Editing an antibody Fv against a DUF4402 domain-containing protein

The target is a DUF4402 domain-containing protein from Pseudomonadota. Every structure and effect described here is predicted, and none rests on a binding measurement.

Target sequence: MKSVVVALIALFTLHLAYNASSATTADISTHNSDQFYDINMEILVSGEITSKPRIILKVGGSGSIELSSDEDNYLIAVQTGSPQIESGEVLVPTSFDFTYETQGEAGKINTRMNLPLGQTVYLGSKTNMDGDVQLNASINVIAEAPKW

Starting Fv: VH: DVQLQESGPSLVKPSQTLSLTCSVTGDSITSGYWSWIRKFPGNRLEYMGYVYNDGDTYYNPSLKSRISITRDTSKNQYYLDLNSVTTEDTATYYCANYIDGYWGQGTLVTVSA VL: DIVLTQSPATLSVTPGNSVSLSCRASQSIDKILHWYQQKSHESPRLLIKYASWKESGIPSRFRGRGRGTRFRLSINSVETEDFGMYFCQQSDIYSPTFGGGTKLEIK

Modelled complex:
Amino acid sequence: MKSVVVALIALFTLHLAYNASSATTADISTHNSDQFYDINMEILVSGEITSKPRIILKVGGSGSIELSSDEDNYLIAVQTGSPQIESGEVLVPTSFDFTYETQGEAGKINTRMNLPLGQTVYLGSKTNMDGDVQLNASINVIAEAPKW
Amino acid sequence: DVQLQESGPSLVKPSQTLSLTCSVTGDSITSGYWSWIRKFPGNRLEYMGYVYNDGDTYYNPSLKSRISITRDTSKNQYYLDLNSVTTEDTATYYCANYIDGYWGQGTLVTVSA
Amino acid sequence: DIVLTQSPATLSVTPGNSVSLSCRASQSIDKILHWYQQKSHESPRLLIKYASWKESGIPSRFRGRGRGTRFRLSINSVETEDFGMYFCQQSDIYSPTFGGGTKLEIK
């Protein structure tokens, strides 16, 4: 029973990176080179990183990643606000909704917080039958969308 | 399974404060968005506000001068206070965690003299 | 505030037929749009979130689509339990708002 848990966790490997639709229309802002957030996430199961999803959004933009496989489905939705300055630090208002559905088990992690730049922050966790699922994220400002 | 239940008075006089409690079972209110939503006669829904994270709040700007949403994590309850009510505040009030799809049954509050 | 306009206001249909409900946003909200069903004397029930993600337990005949300002909820082969009110909601972190609703009723 316990040894099967580790094998199932490996199925959450993800290498998708999608941006909000606004990035593909590419009437790319010529105004400000700091107009994109690079959001890197970590999904951990029983303390082990199993996936590192990444999304690129215009500042204040929103987007989602949806993955469907034979056994597993998940959604990560991210909403962002404009950067705020508090006590000399840049903070980004963010909202995360991580929803997943696997063979017979569903779970959700959602939260809203103001993220500092460049730091990996714990967003939340959920106890599952096969171990705890945890979401972490970091956000940085970048000058232009990365190439694929 | 997560359950939410509203409690409080069904009748409030104009100029008074409407105070409601939402009791939550099956999940902790320390994470997620714990909201108040109301439905007016005529089926119009209005999002009133929420409490989240460490007790931070968002309030609908049309209500900002009158609304307060608070919580007690030791009781797993959160609260609505709406000051200076008028008959236009007559509605069915719902507590909800709308992202997770959990809603209370709703409680009708009538404001009349 | 972001205004959501639902159309039609009322939709009469014979069970077994398919319908499509419209929600239009006054400005782009990407996919941050949710659909609720509310039957008489019941609380709203979340059907679909983020335009297309069906919640657990929602029948396969329901499907959501859209991005930006135009969104649709489709119901294939309407069943008698599907009649009631349908609301869209946007959950922008600045100001969540609801649409005015579409009433789905038996013809």

Numbering runs sequentially along each chain. H: and L: mark the antibody's heavy and light chains, and unprefixed residues belong to the target.

The starting Fv sits across the target's strands. CDR-L2 covers Leu75, Ala77 and their neighbors, CDR-L1 meets Ser62, and CDR-L3 hydrogen-bonds to Gln79. The heavy chain gathers around Asn110 and Arg112, while salt bridges join L:Lys49 to Asp97 and L:Glu55 to Lys108. Each round edits the parent, the best design so far.

Round 1. L:Y50I and L:S91T replace a CDR-L2 tyrosine that rests on Leu75 and Ala77 and hydrogen-bonds to Asp97, and a CDR-L3 serine whose backbone bonds to Gln79. The variant scores far below the parent and is dropped. No reliable pose emerges. Isoleucine lacks both ring and hydroxyl, a plausible cost, though threonine may contribute.

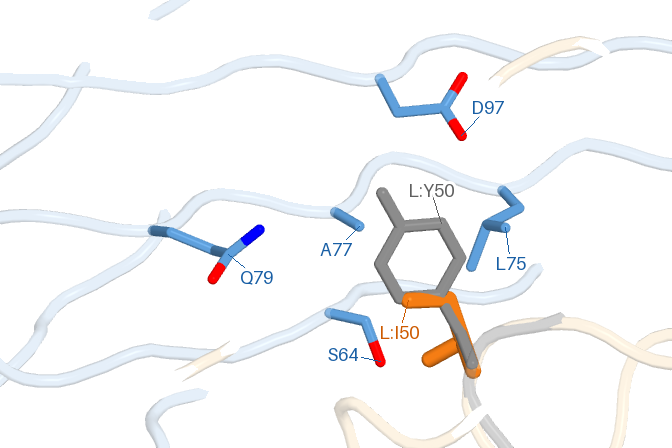
L:Y50I overlaid on the parent's pose near Leu75, Ala77 and Asp97, with the old side chain gray, the new one orange and target residues blue. These views use one predicted model apiece and draw its polar contacts as dashes; the description keeps to bonds found in a majority of the models.

Round 2. H:Y50F removes the hydroxyl from a CDR-H2 tyrosine that hydrogen-bonds to Arg112. It scores about level with the parent, which stays. Phenylalanine makes no lasting target contact, while L:Ile32 gains Gly63. The hydrogen bond seems dispensable here.

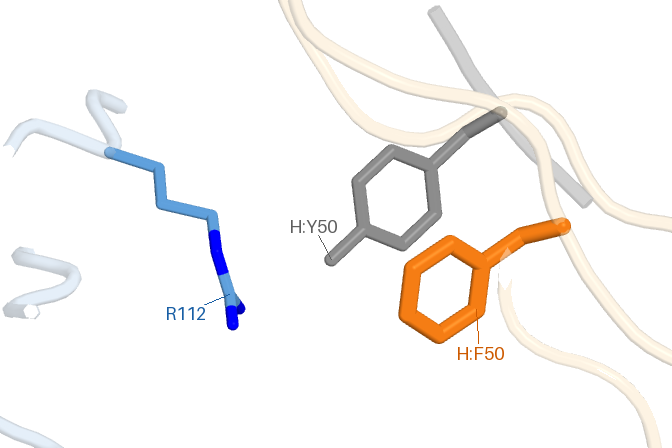
H:Y50F beside Arg112.

Round 3. H:Y33M changes a CDR-H1 tyrosine that hydrogen-bonds to Ser95 and lies against Arg112. The edit is predicted to stabilize the complex and is carried forward. Methionine only grazes Ser95, Asn110 and Arg112, and H:Asp100 moves near the like-charged Asp97. These contacts do not explain the gain.

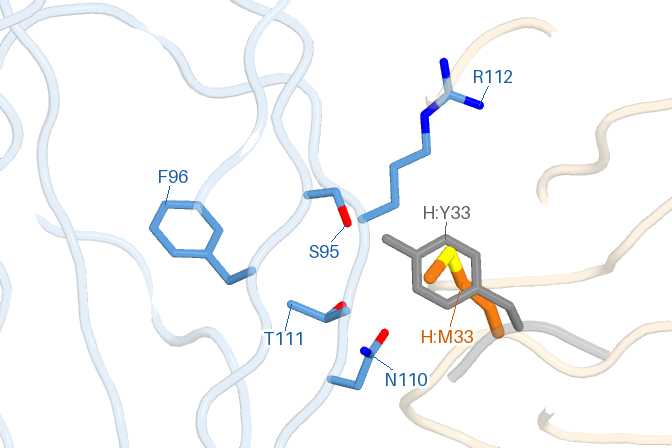
H:Y33M among Ser95, Asn110 and Arg112.

Round 4. H:D27Q neutralizes the CDR-H1 partner in a salt bridge with Lys126, and L:W53N replaces a CDR-L2 tryptophan spanning Glu66, Asn73, Tyr74, Leu75 and Thr99. Together they are predicted to destabilize the complex severely, so neither is kept. The pose becomes uncertain. Losing either the charge pair or the broad indole surface could be responsible.

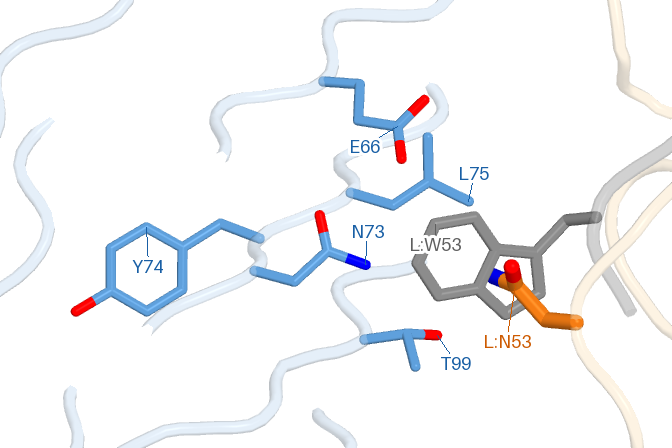
L:W53N with Glu66, Asn73, Tyr74, Leu75 and Thr99.

Round 5. L:I32F enlarges a CDR-L1 residue that touches Ser62 and Gln79. Scoring above the parent, this design takes its place. Phenylalanine keeps both contacts and adds Gly63 and Ala77. These small residues probably leave room for a flat ring to lie against the strands.

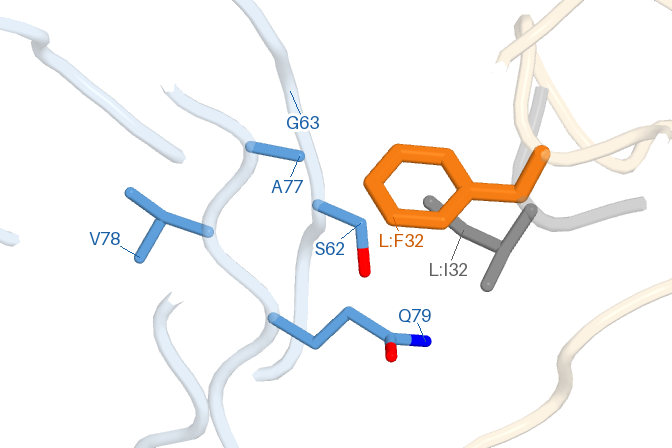
L:I32F near Ser62, Gly63, Ala77 and Gln79.

Round 6. H:M33F puts a ring in place of the methionine brushing Ser95 and Asn110, while L:F32I reverts the phenylalanine covering Ser62, Gly63, Ala77 and Gln79. The pair scores far below the parent and is discarded. The pose shifts: L:Ile32 holds only Ser62, H:Phe33 skims Ser95 and Arg112, and L:Trp53 picks up Glu101. A backbone hydrogen bond between H:Gly32 and Asn110 disappears. Undoing round 5 likely explains part of the drop.

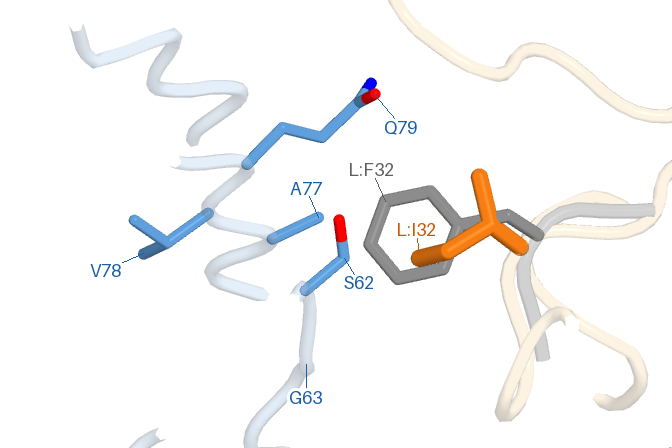
L:F32I near Ser62, Gly63, Ala77 and Gln79.

Round 7. L:F32W enlarges that same ring over Gly63 and Ala77, and L:W53R puts a charge where tryptophan covers the Leu75 patch. Strong destabilization is predicted, and the parent stands. The variant has no dependable pose. An indole may be too large at L:32, or arginine may replace L:Trp53 poorly.

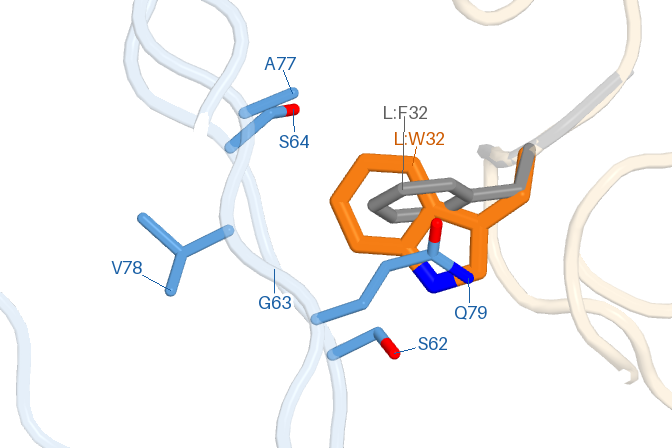
L:F32W superposed on the parent's pose, by Ser62, Gly63, Ala77 and Gln79.

Round 8. H:N53Y replaces a CDR-H2 asparagine that hydrogen-bonds to Thr111 and the Arg112 backbone. L:K49P removes a framework lysine that pairs with Asp97, bonds to Thr99 and touches Leu75, though it lies near Lys108. The result scores far below the parent and is set aside. It cannot be placed with confidence. Proline forfeits the salt bridge and may distort the approach to CDR-L2, while tyrosine may crowd Thr111.

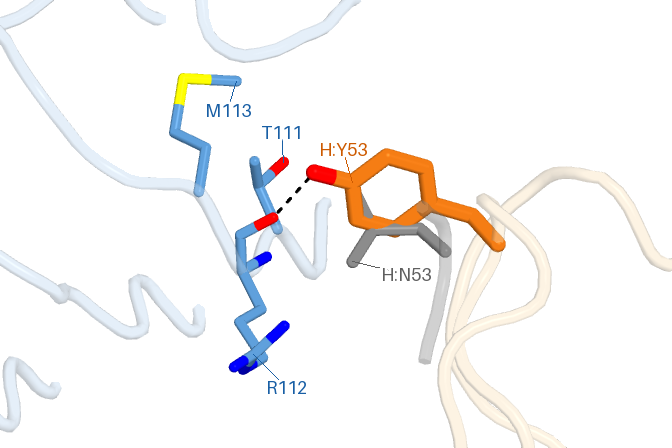
H:N53Y beside Thr111, Arg112 and Met113.

Round 9. L:F32L swaps the ring on the Ser62 and Ala77 patch for a branched side chain, and L:S91F enlarges the serine whose backbone bonds to Gln79. These edits are predicted to destabilize the complex and go no further. Leucine retains only Ser62 and Gln79, and L:Phe91 makes just glancing contact with Gln79. H:Ile99 gains Asp97, but H:Gly32 loses its bond to Asn110. Poorer coverage around Gln79 is a likely cause.

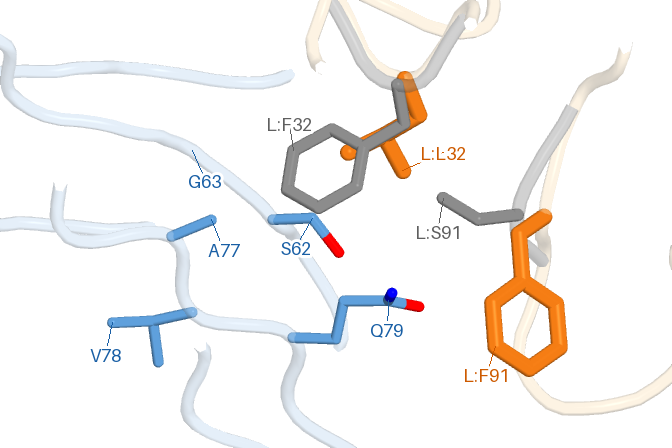
L:F32L and L:S91F with Ser62, Gly63, Ala77 and Gln79.

Round 10. H:M33F again replaces the methionine near Ser95 and Asn110, now alongside L:W53F, which shrinks the ring over Tyr74 and Leu75. This combination scores far below the parent and is not retained. No convincing pose is found. Aromatic character alone may be insufficient at L:53, but H:M33F, shared with round 6, is equally suspect.

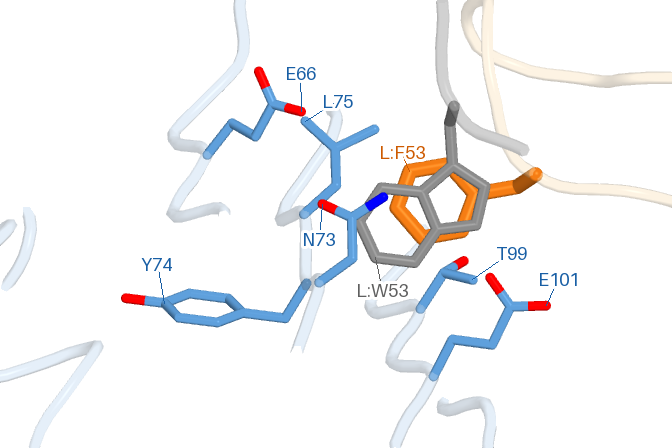
L:W53F near Glu66, Tyr74, Leu75 and Thr99.

Round 11. H:N53D makes the asparagine bonded to Thr111 and Arg112 acidic, and L:F32L again removes the ring over Gly63 and Ala77. The variant scores below the parent, which remains. Aspartate keeps only the Thr111 bond, and L:Ile93 gains a backbone bond to Gln79. As in round 9, leucine misses Gly63 and Ala77 and the bond from H:Gly32 to Asn110 goes, suggesting that the ring helps seat both chains.

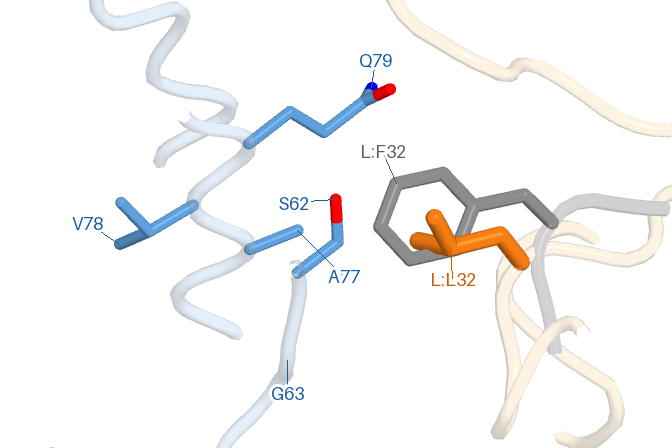
L:F32L against Ser62, Gly63, Ala77 and Gln79.

Round 12. H:D54N neutralizes a CDR-H2 aspartate in marginal contact with Arg112. Predicted stability is essentially unchanged, and the edit is not adopted. Asparagine has no consistent target partner. Gains elsewhere, including a bond from H:Tyr52 to Arg112, may offset losses at Leu75 and Glu66.

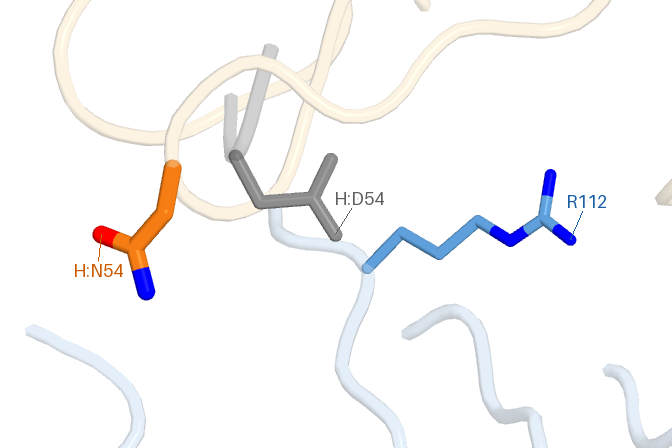
H:D54N beside Arg112.

Round 13. H:Y98R replaces a CDR-H3 tyrosine that only brushes Asn110. The design roughly ties with the parent and is left behind. Arginine bonds to Asn110 through its backbone, which needs no particular side chain, so the added charge seems to offer little.

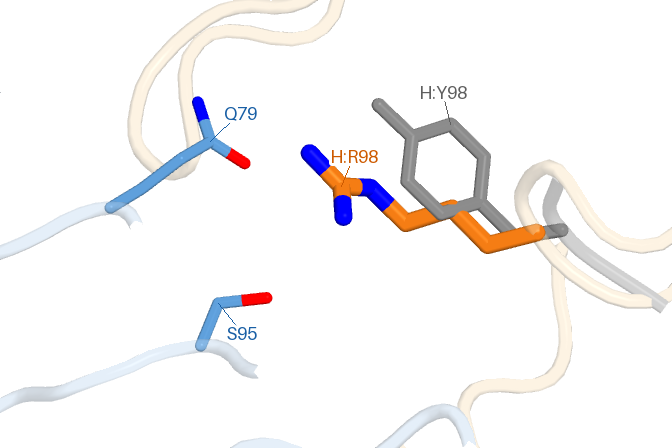
H:Y98R with Gln79 and Ser95.

Round 14. H:N53D again alters the asparagine bonded to Thr111 and Arg112, this time with L:I93F, at a CDR-L3 isoleucine lightly touching Gln79 and Ser95. The pair is predicted to stabilize the complex, and both edits enter the parent. Phenylalanine contacts Gln79, Thr80, Pro93, Thr94, Ser95 and Arg112, with a backbone bond to Arg112, while aspartate only grazes Arg112 and Met113. H:Met33 and H:Tyr50 close in on Arg112, although the Lys126 salt bridge lapses. The ring's wider footprint is a plausible reason, but neither edit is tested alone.

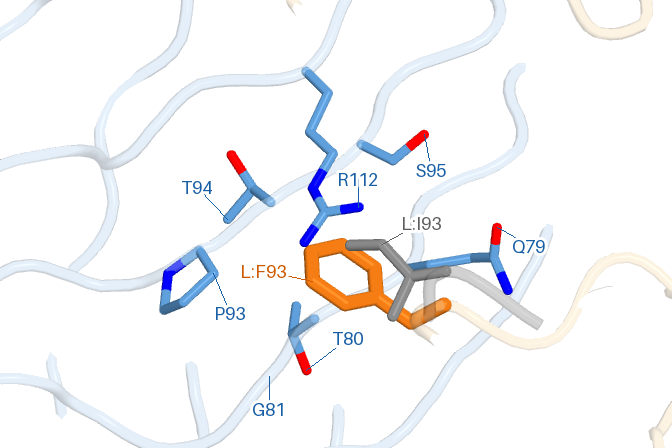
L:I93F near Gln79, Pro93, Ser95 and Arg112, with the previous binder overlaid on the new pose.

Round 15. H:D56G removes a CDR-H2 side chain with no persistent target contact, and L:Y94T shortens a CDR-L3 tyrosine skimming Gly81, Ser82, Gln84 and Pro93. The variant scores above the parent, and both edits are kept. Neither new residue holds the target. H:Asp53 now bonds to the Arg112 backbone and the Lys126 salt bridge returns, while L:Phe93 loses its bond to Arg112 and H:Asp100 its bond to Asn110. The benefit may be indirect, through loops settling differently.

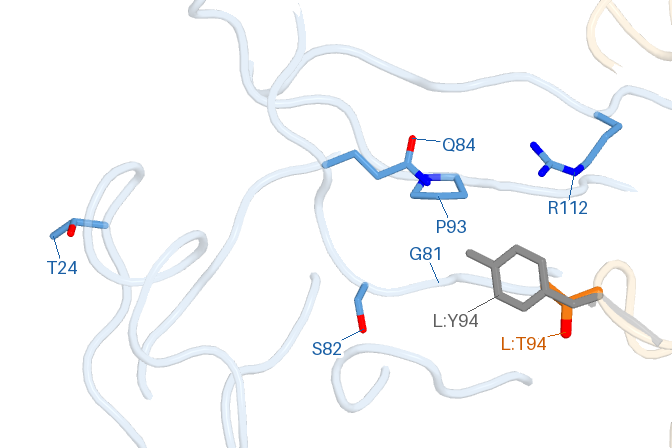
L:Y94T near Gly81, Ser82, Gln84 and Pro93.

The round 15 design is the best overall, scoring far above the start with a confidently predicted interface. It carries H:Y33M, H:N53D, H:D56G, L:I32F, L:I93F and L:Y94T.

Final Fv: VH: DVQLQESGPSLVKPSQTLSLTCSVTGDSITSGMWSWIRKFPGNRLEYMGYVYDDGGTYYNPSLKSRISITRDTSKNQYYLDLNSVTTEDTATYYCANYIDGYWGQGTLVTVSA VL: DIVLTQSPATLSVTPGNSVSLSCRASQSIDKFLHWYQQKSHESPRLLIKYASWKESGIPSRFRGRGRGTRFRLSINSVETEDFGMYFCQQSDFTSPTFGGGTKLEIK

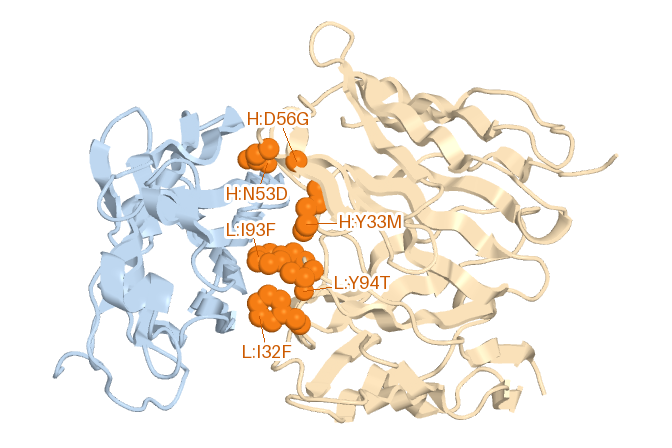
The whole final complex, with the target pale blue, the binder pale orange and side chains differing from the start as orange spheres.

Against this target, the predictions favor aromatic coverage of the strands by the light chain. That means phenylalanine at L:32 over Gly63 and Ala77, and probably at L:93 between Gln79 and Arg112. They also favor retaining L:Trp53 on the Leu75 patch, L:Tyr50 and L:Lys49 at Asp97, and the small L:Ser91 by Gln79, although these are only edited in pairs.

On the heavy chain, the favored arrangement has flexible methionine at H:33, a compact polar residue at H:53 along the Arg112 backbone, and H:Gly32 bonded to Asn110. Acidic H:Asp27 and L:Glu55 complement Lys126 and Lys108, while the tested edits at H:50, H:54 and H:98 matter little. The predictions argue against branched aliphatic residues at L:32 and, more tentatively, against tryptophan there, phenylalanine at H:33, or disturbing CDR-L2 and its neighboring lysine.